# Reviewing a minibinder against a death domain-containing protein

A tyrosine stands out on the helical surface examined here, flanked by charged side chains and close to a patch of methionine and leucine. It belongs to the target, a death domain-containing protein from Percomorphaceae.

Target sequence: MSTDVPAVPPRPNGDDCRLPDSVLQNVPSDRELSRLASRLGAEWEMVLLDLGVSAEALYRCRSDHSLNTQAAALASLVLWRRSEGRKATLGRLLRSLEAAGVHPSVLEDAVMC

Starting minibinder, 63 residues: SNMTPKEQLEYNIQDSINYMPYLVFLIKMLKRRGARKWAKIIKTNKQDYAAAAKYHKELLAMQ

Folding the sequences together gives this model.
Amino acid sequence: MSTDVPAVPPRPNGDDCRLPDSVLQNVPSDRELSRLASRLGAEWEMVLLDLGVSAEALYRCRSDHSLNTQAAALASLVLWRRSEGRKATLGRLLRSLEAAGVHPSVLEDAVMC
Amino acid sequence: SNMTPKEQLEYNIQDSINYMPYLVFLIKMLKRRGARKWAKIIKTNKQDYAAAAKYHKELLAMQ
Repeated sequence: MSTDVPAVPPRPNGDDCRLPDSVLQNVPSDRELSRLASRLGAEWEMVLLDLGVSAEALYRCRSDHSLNTQAAALASLVLWRRSEGRKATLGRLLRSLEAAGVHPSVLEDAVMC
Repeated sequence: SNMTPKEQLEYNIQDSINYMPYLVFLIKMLKRRGARKWAKIIKTNKQDYAAAAKYHKELLAMQ
């Protein structure tokens, strides 16, 4: 329910997510991060920078997995989850995905399928 | 760690050299995607790392 918009149920942009708030409060599992990493394209570094992972850490993950972008993205997501602990929620992840122009269905598919 | 101070310094210098091309890649990629704020942040990070690499080289040369 938005106080700045007439009583219109969904928001007008692409941040309408079908995951319930209770799920968005969870920290993503290894399976969910792995599935997300497999679905991210070239935007994965921008997503991880927005999540607060340093360029140095991204460099290390990419160097460790120089021929496997999915593995580098996964390693970086695991690093993010470890560094943020309980605050590394699906909701936080969704916000950075949307900031990078990634459609919410990418995260929805990683979690629900 | 079991590195000597000189070995640690040499590692830091080599790490800075290998990291710089990656930062250039990130800056170019971010500009191409229109993420100019992030490109500026990484450019500042690159400048800081270049200064650190120069400092570490100066320390090593004193040995």

That tyrosine is the target's Y59. At the start, the binder's first helix lays Y19 and Y22 against it, while the second brings W38 to the target's L49 and D50. All structures and binding effects here are computed, so experiments might show something different. Every replacement is made in the binder, on the running best.

## Trial 1: N to H at position 18, L to D at position 23

On the first helix, N18 grazes target Y59 and L23 grazes target A55. The pair seems to diminish predicted affinity and is dropped. The variant cannot be placed reliably, so its contacts are unknown. Trading leucine for a charge at the edge of the interface may be costly, but neither replacement is tested alone.

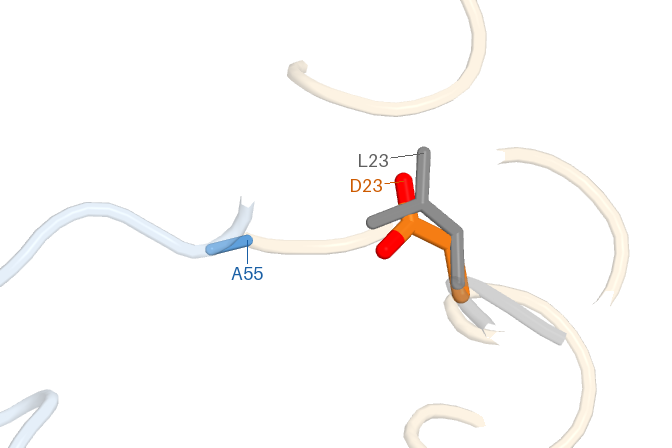
L to D at position 23 near target A55, overlaid on the earlier pose, with the old side chain gray, the new one orange and the target blue. Only one of the repeated predictions is pictured each time, with dashes for its possible hydrogen bonds; the discussion ignores those that don't recur across predictions.

## Trial 2: Y to D at position 22, A to V at position 35

Y22 hydrogen-bonds to target E45 and rests against L58, Y59 and R62, while A35, in the binder's loop, brushes target M46. Predicted affinity is compromised, and the starting design stays. No dependable pose emerges. Aspartate probably cannot fill the ring's space, and it would bring a negative charge toward E45.

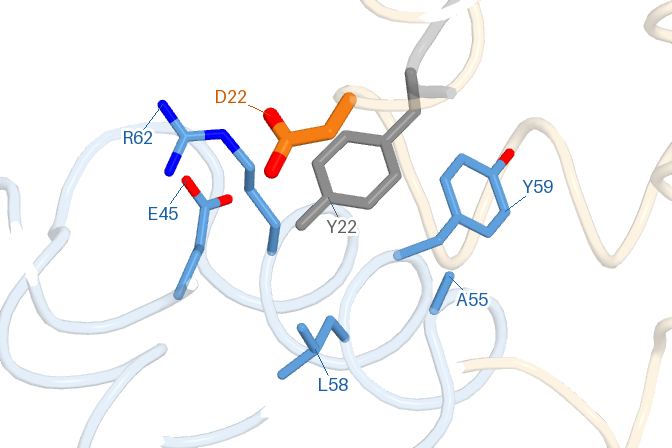
Y to D at position 22, overlaid on the earlier pose, with target E45, L58, Y59 and R62.

## Trial 3: N to Q at position 18, A to M at position 35

N18 and A35 only just reach target Y59 and M46, respectively. The variant's modelled grip tightens, making it the running best. Q18 still only grazes Y59, but M35 lies against target M46, D50 and A100. Binder Y22 and L26 gain packing with E45 and L49, respectively, and binder R33 hydrogen-bonds to the A100 backbone. Methionine's flexible, nonpolar reach is a plausible explanation, though its effect is not isolated.

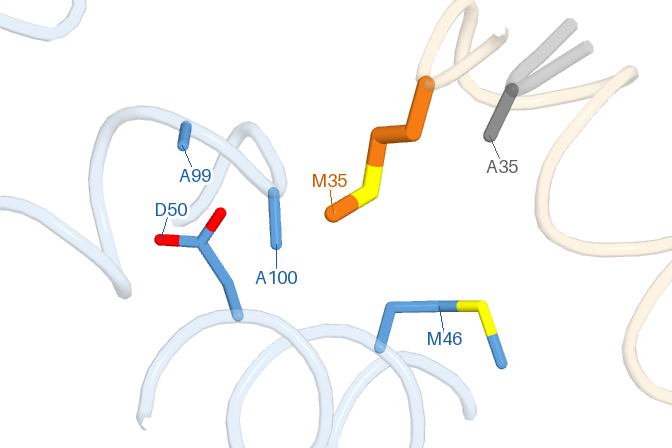
A to M at position 35, with target M46, D50, A99 and A100.

## Trial 4: M to R at position 35, Y to F at position 49

M35 covers target M46, D50 and A100, and Y49, on the second helix, now skims target E56. These replacements appear to lower computed affinity and are set aside. The pose is uncertain. Arginine may suit the partly nonpolar patch poorly despite the nearby D50, or the lost tyrosine hydroxyl may matter.

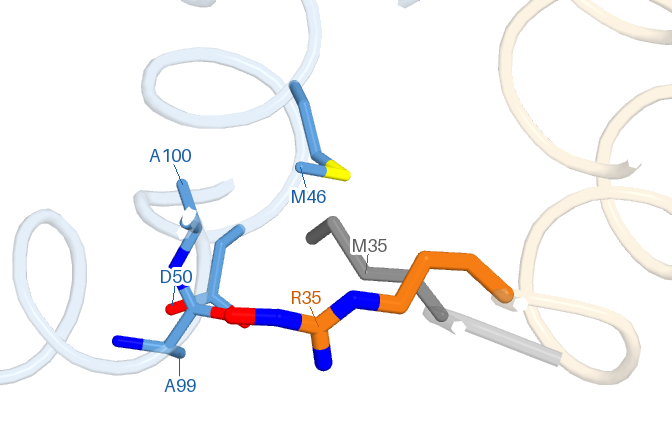
M to R at position 35, with target M46, D50, A99 and A100.

## Trial 5: Y to R at position 22, W to I at position 38

Y22 sits among target E45, L58, Y59 and R62, hydrogen-bonding to E45. W38 lies across target L49 and D50, hydrogen-bonding to D50. Expected affinity is severely compromised, and the running best stands. No convincing complex is found, possibly because two broad rings and their hydrogen bonds disappear together.

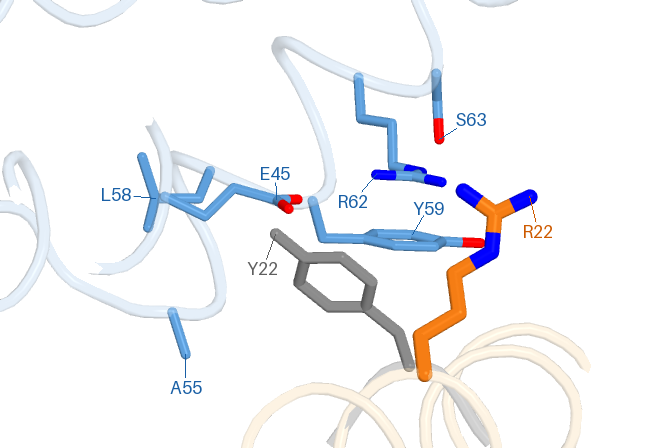
Y to R at position 22, overlaid on the earlier pose, with target E45, L58, Y59 and R62.

## Trial 6: Y to F at position 19, W to F at position 38

Y19 contacts target A55, E56 and Y59 and hydrogen-bonds to the E56 backbone, while W38 engages target L49 and D50. The predicted grip loosens sharply, so neither replacement is kept. The variant has no trustworthy placement. Both positions stay aromatic but lose a hydrogen-bond donor, suggesting that a ring alone is insufficient in at least one of them.

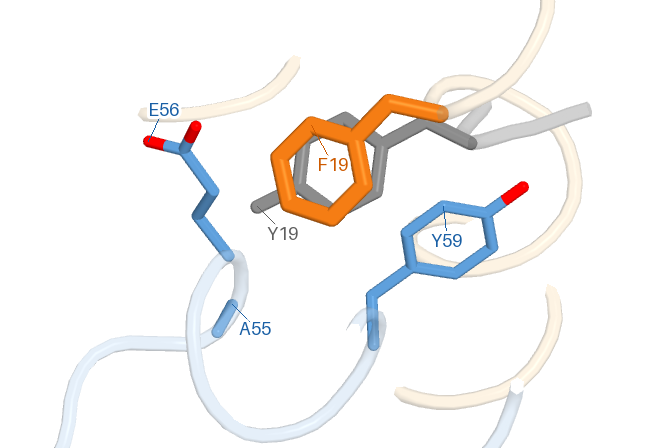
Y to F at position 19, with target A55, E56 and Y59.

## Trial 7: F to I at position 25, Y to W at position 49

F25, on the first helix, lightly touches target E45 and R62, as Y49 does target E56. The pair seems to weaken predicted binding and is discarded. W49 settles against E56, but I25 makes no lasting contact, and binder L26 loses E45. The larger ring may fail to offset the losses around E45.

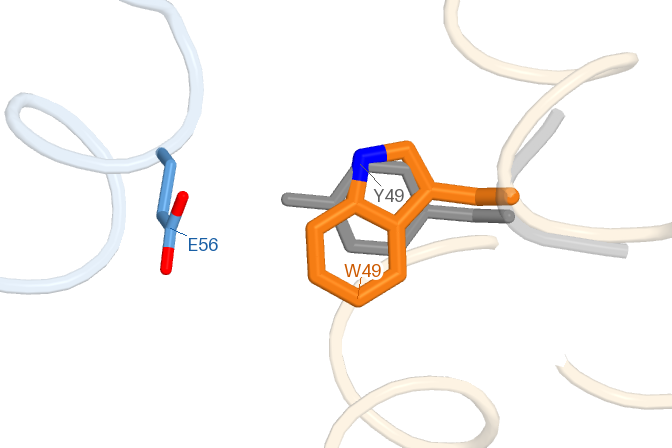
Y to W at position 49, with target E56.

## Trial 8: Q to T at position 18, W to F at position 38

Q18 grazes target Y59, and W38 spans target L49 and D50. Computed affinity falls into a much weaker class, leaving the running best unchanged. No reliable pose is available. Every variant lacking W38 has fared very poorly, which points to its large ring or its NH donor, although each also carries a second replacement.

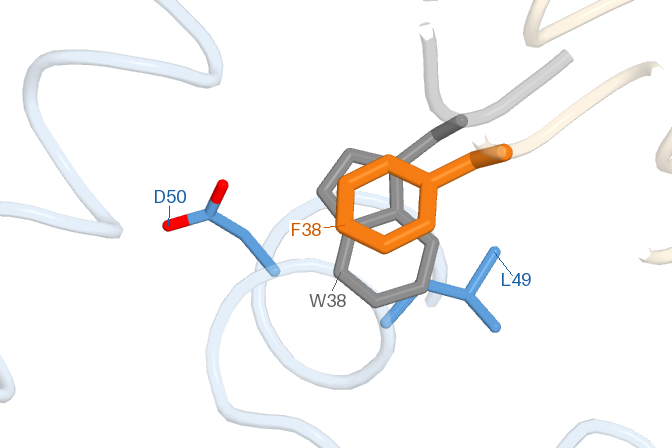
W to F at position 38, with target L49 and D50.

## Trial 9: P to K at position 21

P21 lies within the first helix and has no stable contact with the target. The modelled grip tightens, and K21 is carried forward. Lysine makes no stable contact either, but binder D15 gains packing and hydrogen bonds with target Y59, while R33 and M35 let go of target A100. Proline lacks the backbone NH that a helix uses, so removing it probably lets this helix seat better.

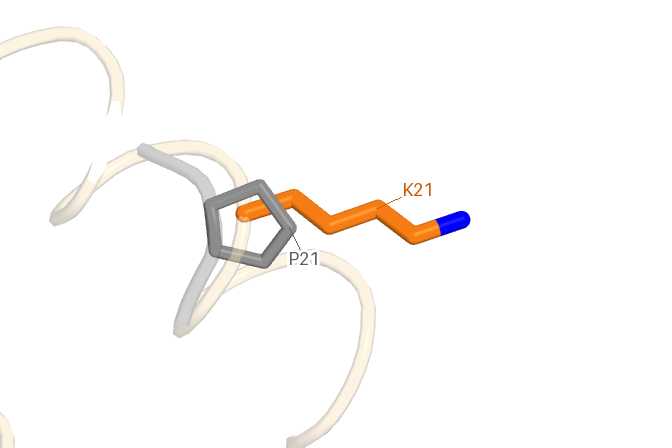
P to K at position 21, with no target residue near enough to draw.

## Trial 10: Y to E at position 19, F to V at position 25

Y19 rests on target A55, E56 and Y59, and F25 skims target E45 and R62. Together the replacements seem to diminish predicted affinity greatly, and both are dropped. The binder's placement is unresolved. Glutamate removes a ring and may be repelled by E56, while valine tends to be unfavorable in helices.

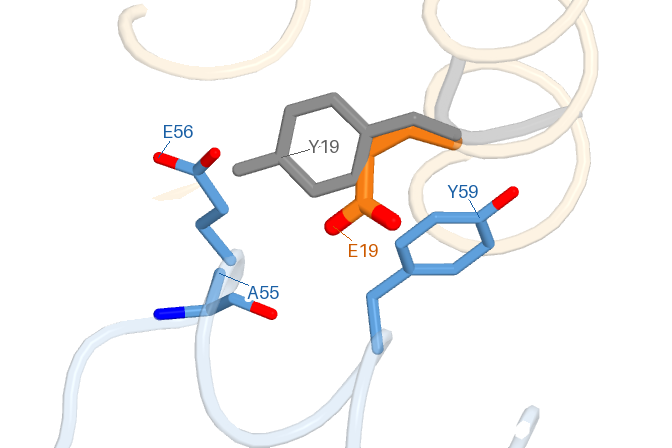
Y to E at position 19, overlaid on the earlier pose, with target A55, E56 and Y59.

## Trial 11: D to P at position 15, I to M at position 42

First-helix D15 packs against and hydrogen-bonds to target Y59 and forms a salt bridge with R60. Second-helix I42 brushes target L49 and A55. Predicted affinity is compromised, and the running best holds. P15 keeps no steady contact, and M42 only grazes A55. Proline removes the polar interactions and may also distort the helix.

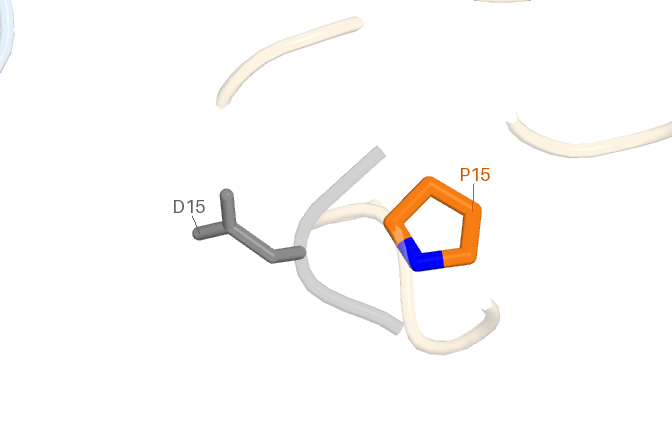
D to P at position 15, with the old binder overlaid on the new pose and no target residue near enough to draw.

## Trial 12: F to M at position 25, A to K at position 53

F25 makes glancing contact with target E45 and R62, while A53, on the second helix, has no consistent target partner. The computed grip tightens, and both replacements join the running best. M25 touches the same residues just as lightly, and K53 gains no partner. The contacts do not explain this gain.

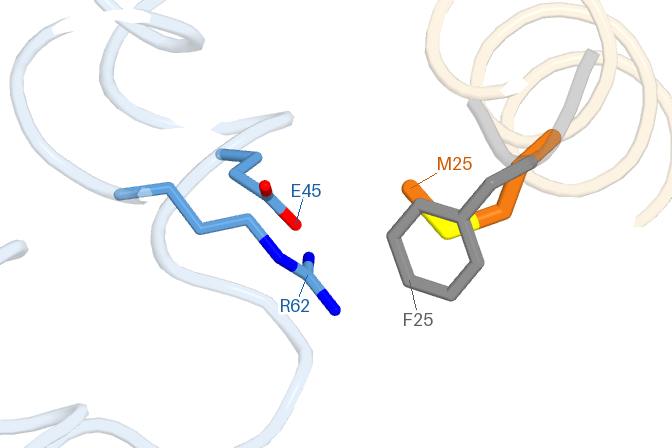
F to M at position 25, with target E45 and R62.

## Trial 13: D to N at position 15

In the current model, D15's only contact is a hydrogen bond to target Y59. The replacement seems to leave predicted affinity intact, and D15 stays. N15 preserves that bond, though binder Q18 loses its packing with Y59. Hydrogen bonding may matter more here than negative charge.

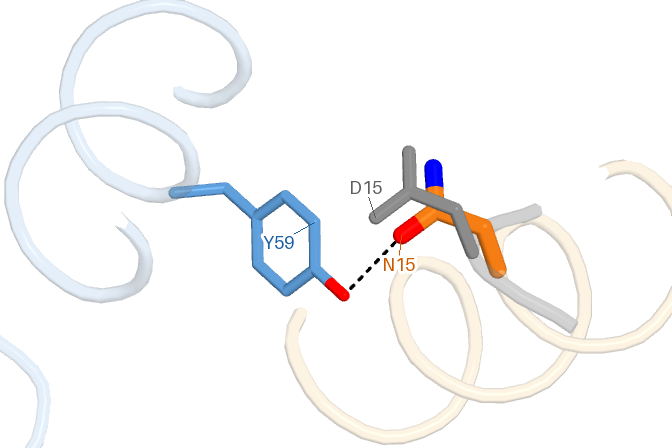
D to N at position 15, with target Y59.

## Trial 14: Q to I at position 18, I to M at position 42

Q18 now leans on target Y59, and I42 on target L49. Modelled affinity is heavily compromised, so the pair is left behind. No clear pose results. Both variants carrying M42 lose ground, which casts suspicion on it, but a branched, nonpolar residue at position 18 could also contribute.

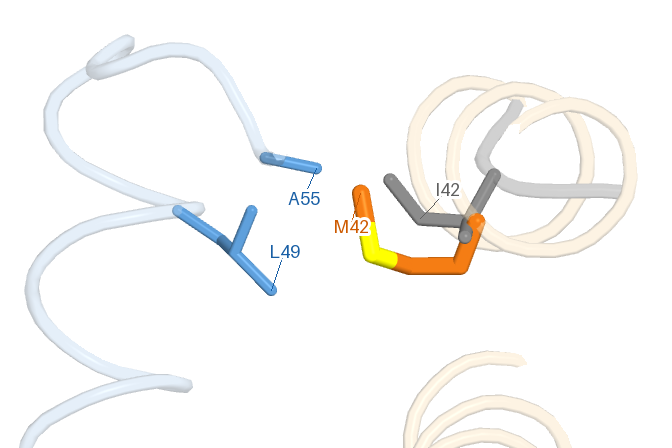
I to M at position 42, with target L49 and A55.

## Trial 15: Q to N at position 18, L to N at position 26

Q18 contacts target Y59, and L26, further along the first helix, contacts target E45 and L49. The predicted grip tightens greatly, giving a new running best. N18 retains Y59 and N26 retains L49. Binder K37 gains packing and a hydrogen bond to the backbone at target A99, and W38 reaches target M46. Meanwhile, Y19 loses target A55 and its bond to the E56 backbone, and binder L30 loses L49.

The binder may be settling differently, in favor of its second helix. Since N18 merely restores the starting residue, N26 is the tempting explanation, but no variant separates them.

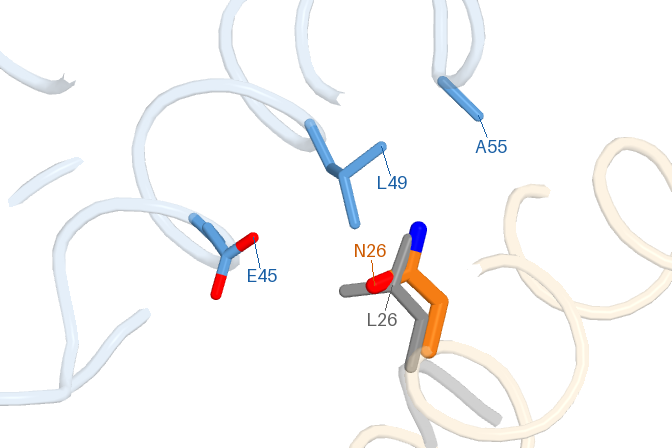
L to N at position 26, with target E45, L49 and A55.

## Trial 16: Y to F at position 19, M to R at position 62

Y19 lies against target E56 and Y59, while M62, near the end of the binder's second helix, has no persistent target contact. Predicted affinity seems intact, and neither replacement is adopted. F19 contacts A55, E56 and Y59, and the new arginine finds no partner. The hydroxyl appears dispensable now that its hydrogen bond is gone, which need not hold for the design in trial 6.

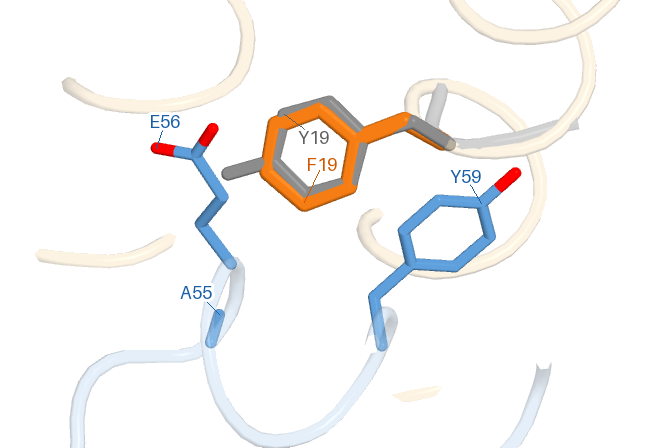
Y to F at position 19, with target A55, E56 and Y59.

## Trial 17: M to R at position 62

Binder M62, with no lasting target contact, is here replaced alone. The computed affinity class is unaltered, and methionine stays. Arginine again makes no steady contact, consistent with a position outside the interface.

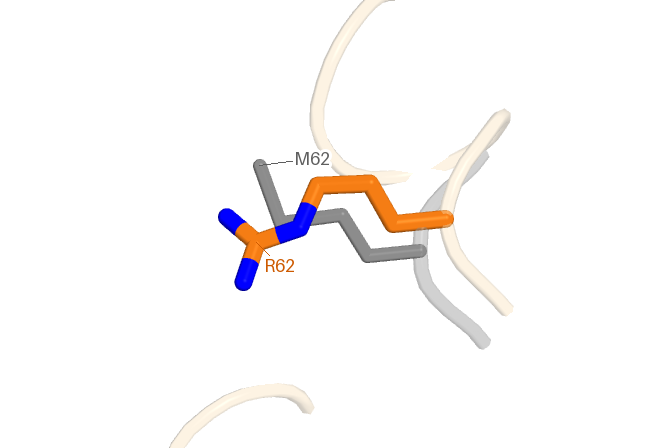
M to R at position 62, with no target residue near enough to draw.

## The resulting design

The overall best comes from trial 15. It has a confidently modelled interface and is predicted to bind far better than the start, from which it differs by K21, M25, N26, M35 and K53.

Final sequence: SNMTPKEQLEYNIQDSINYMKYLVMNIKMLKRRGMRKWAKIIKTNKQDYAAAKKYHKELLAMQ

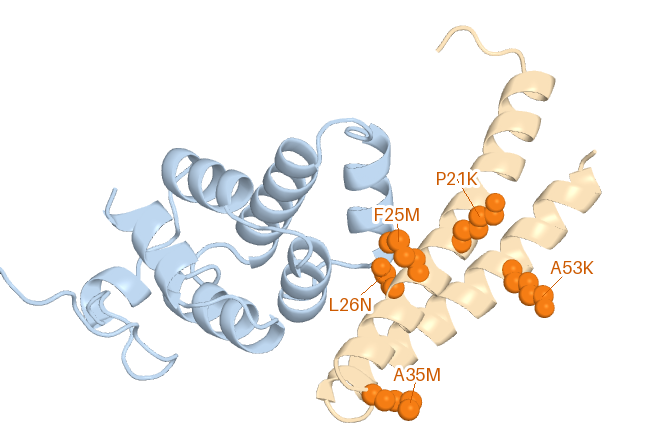
The final complex, with the target pale blue, the binder pale orange and side chains that differ from the start as orange spheres.

## What this target wants from a binder

Around target Y59, the predictions favor two aromatic side chains. Binder Y22 fits among target E45, L58, Y59 and R62 and hydrogen-bonds to E45, while position 19 accepts tyrosine or, in the final setting, phenylalanine. Polar residues support them: aspartate or asparagine at 15, and an amide at 18.

Around target M46, L49, D50 and A99, the predictions favor tryptophan at binder position 38, with N26, M29, R33, K37 and I41 supplying the other contacts. Lysine is preferred to proline at 21, probably for the helix's sake. M25, M35 and K53 each arrive in a favorable pair, but none is a main contact in the final model.

The predictions argue against proline at 15 or 21, charged residues in place of the rings at 19 and 22, smaller side chains at 38, and methionine at 42. Most of these cautions rest on paired replacements, so the share owed to each position remains an inference.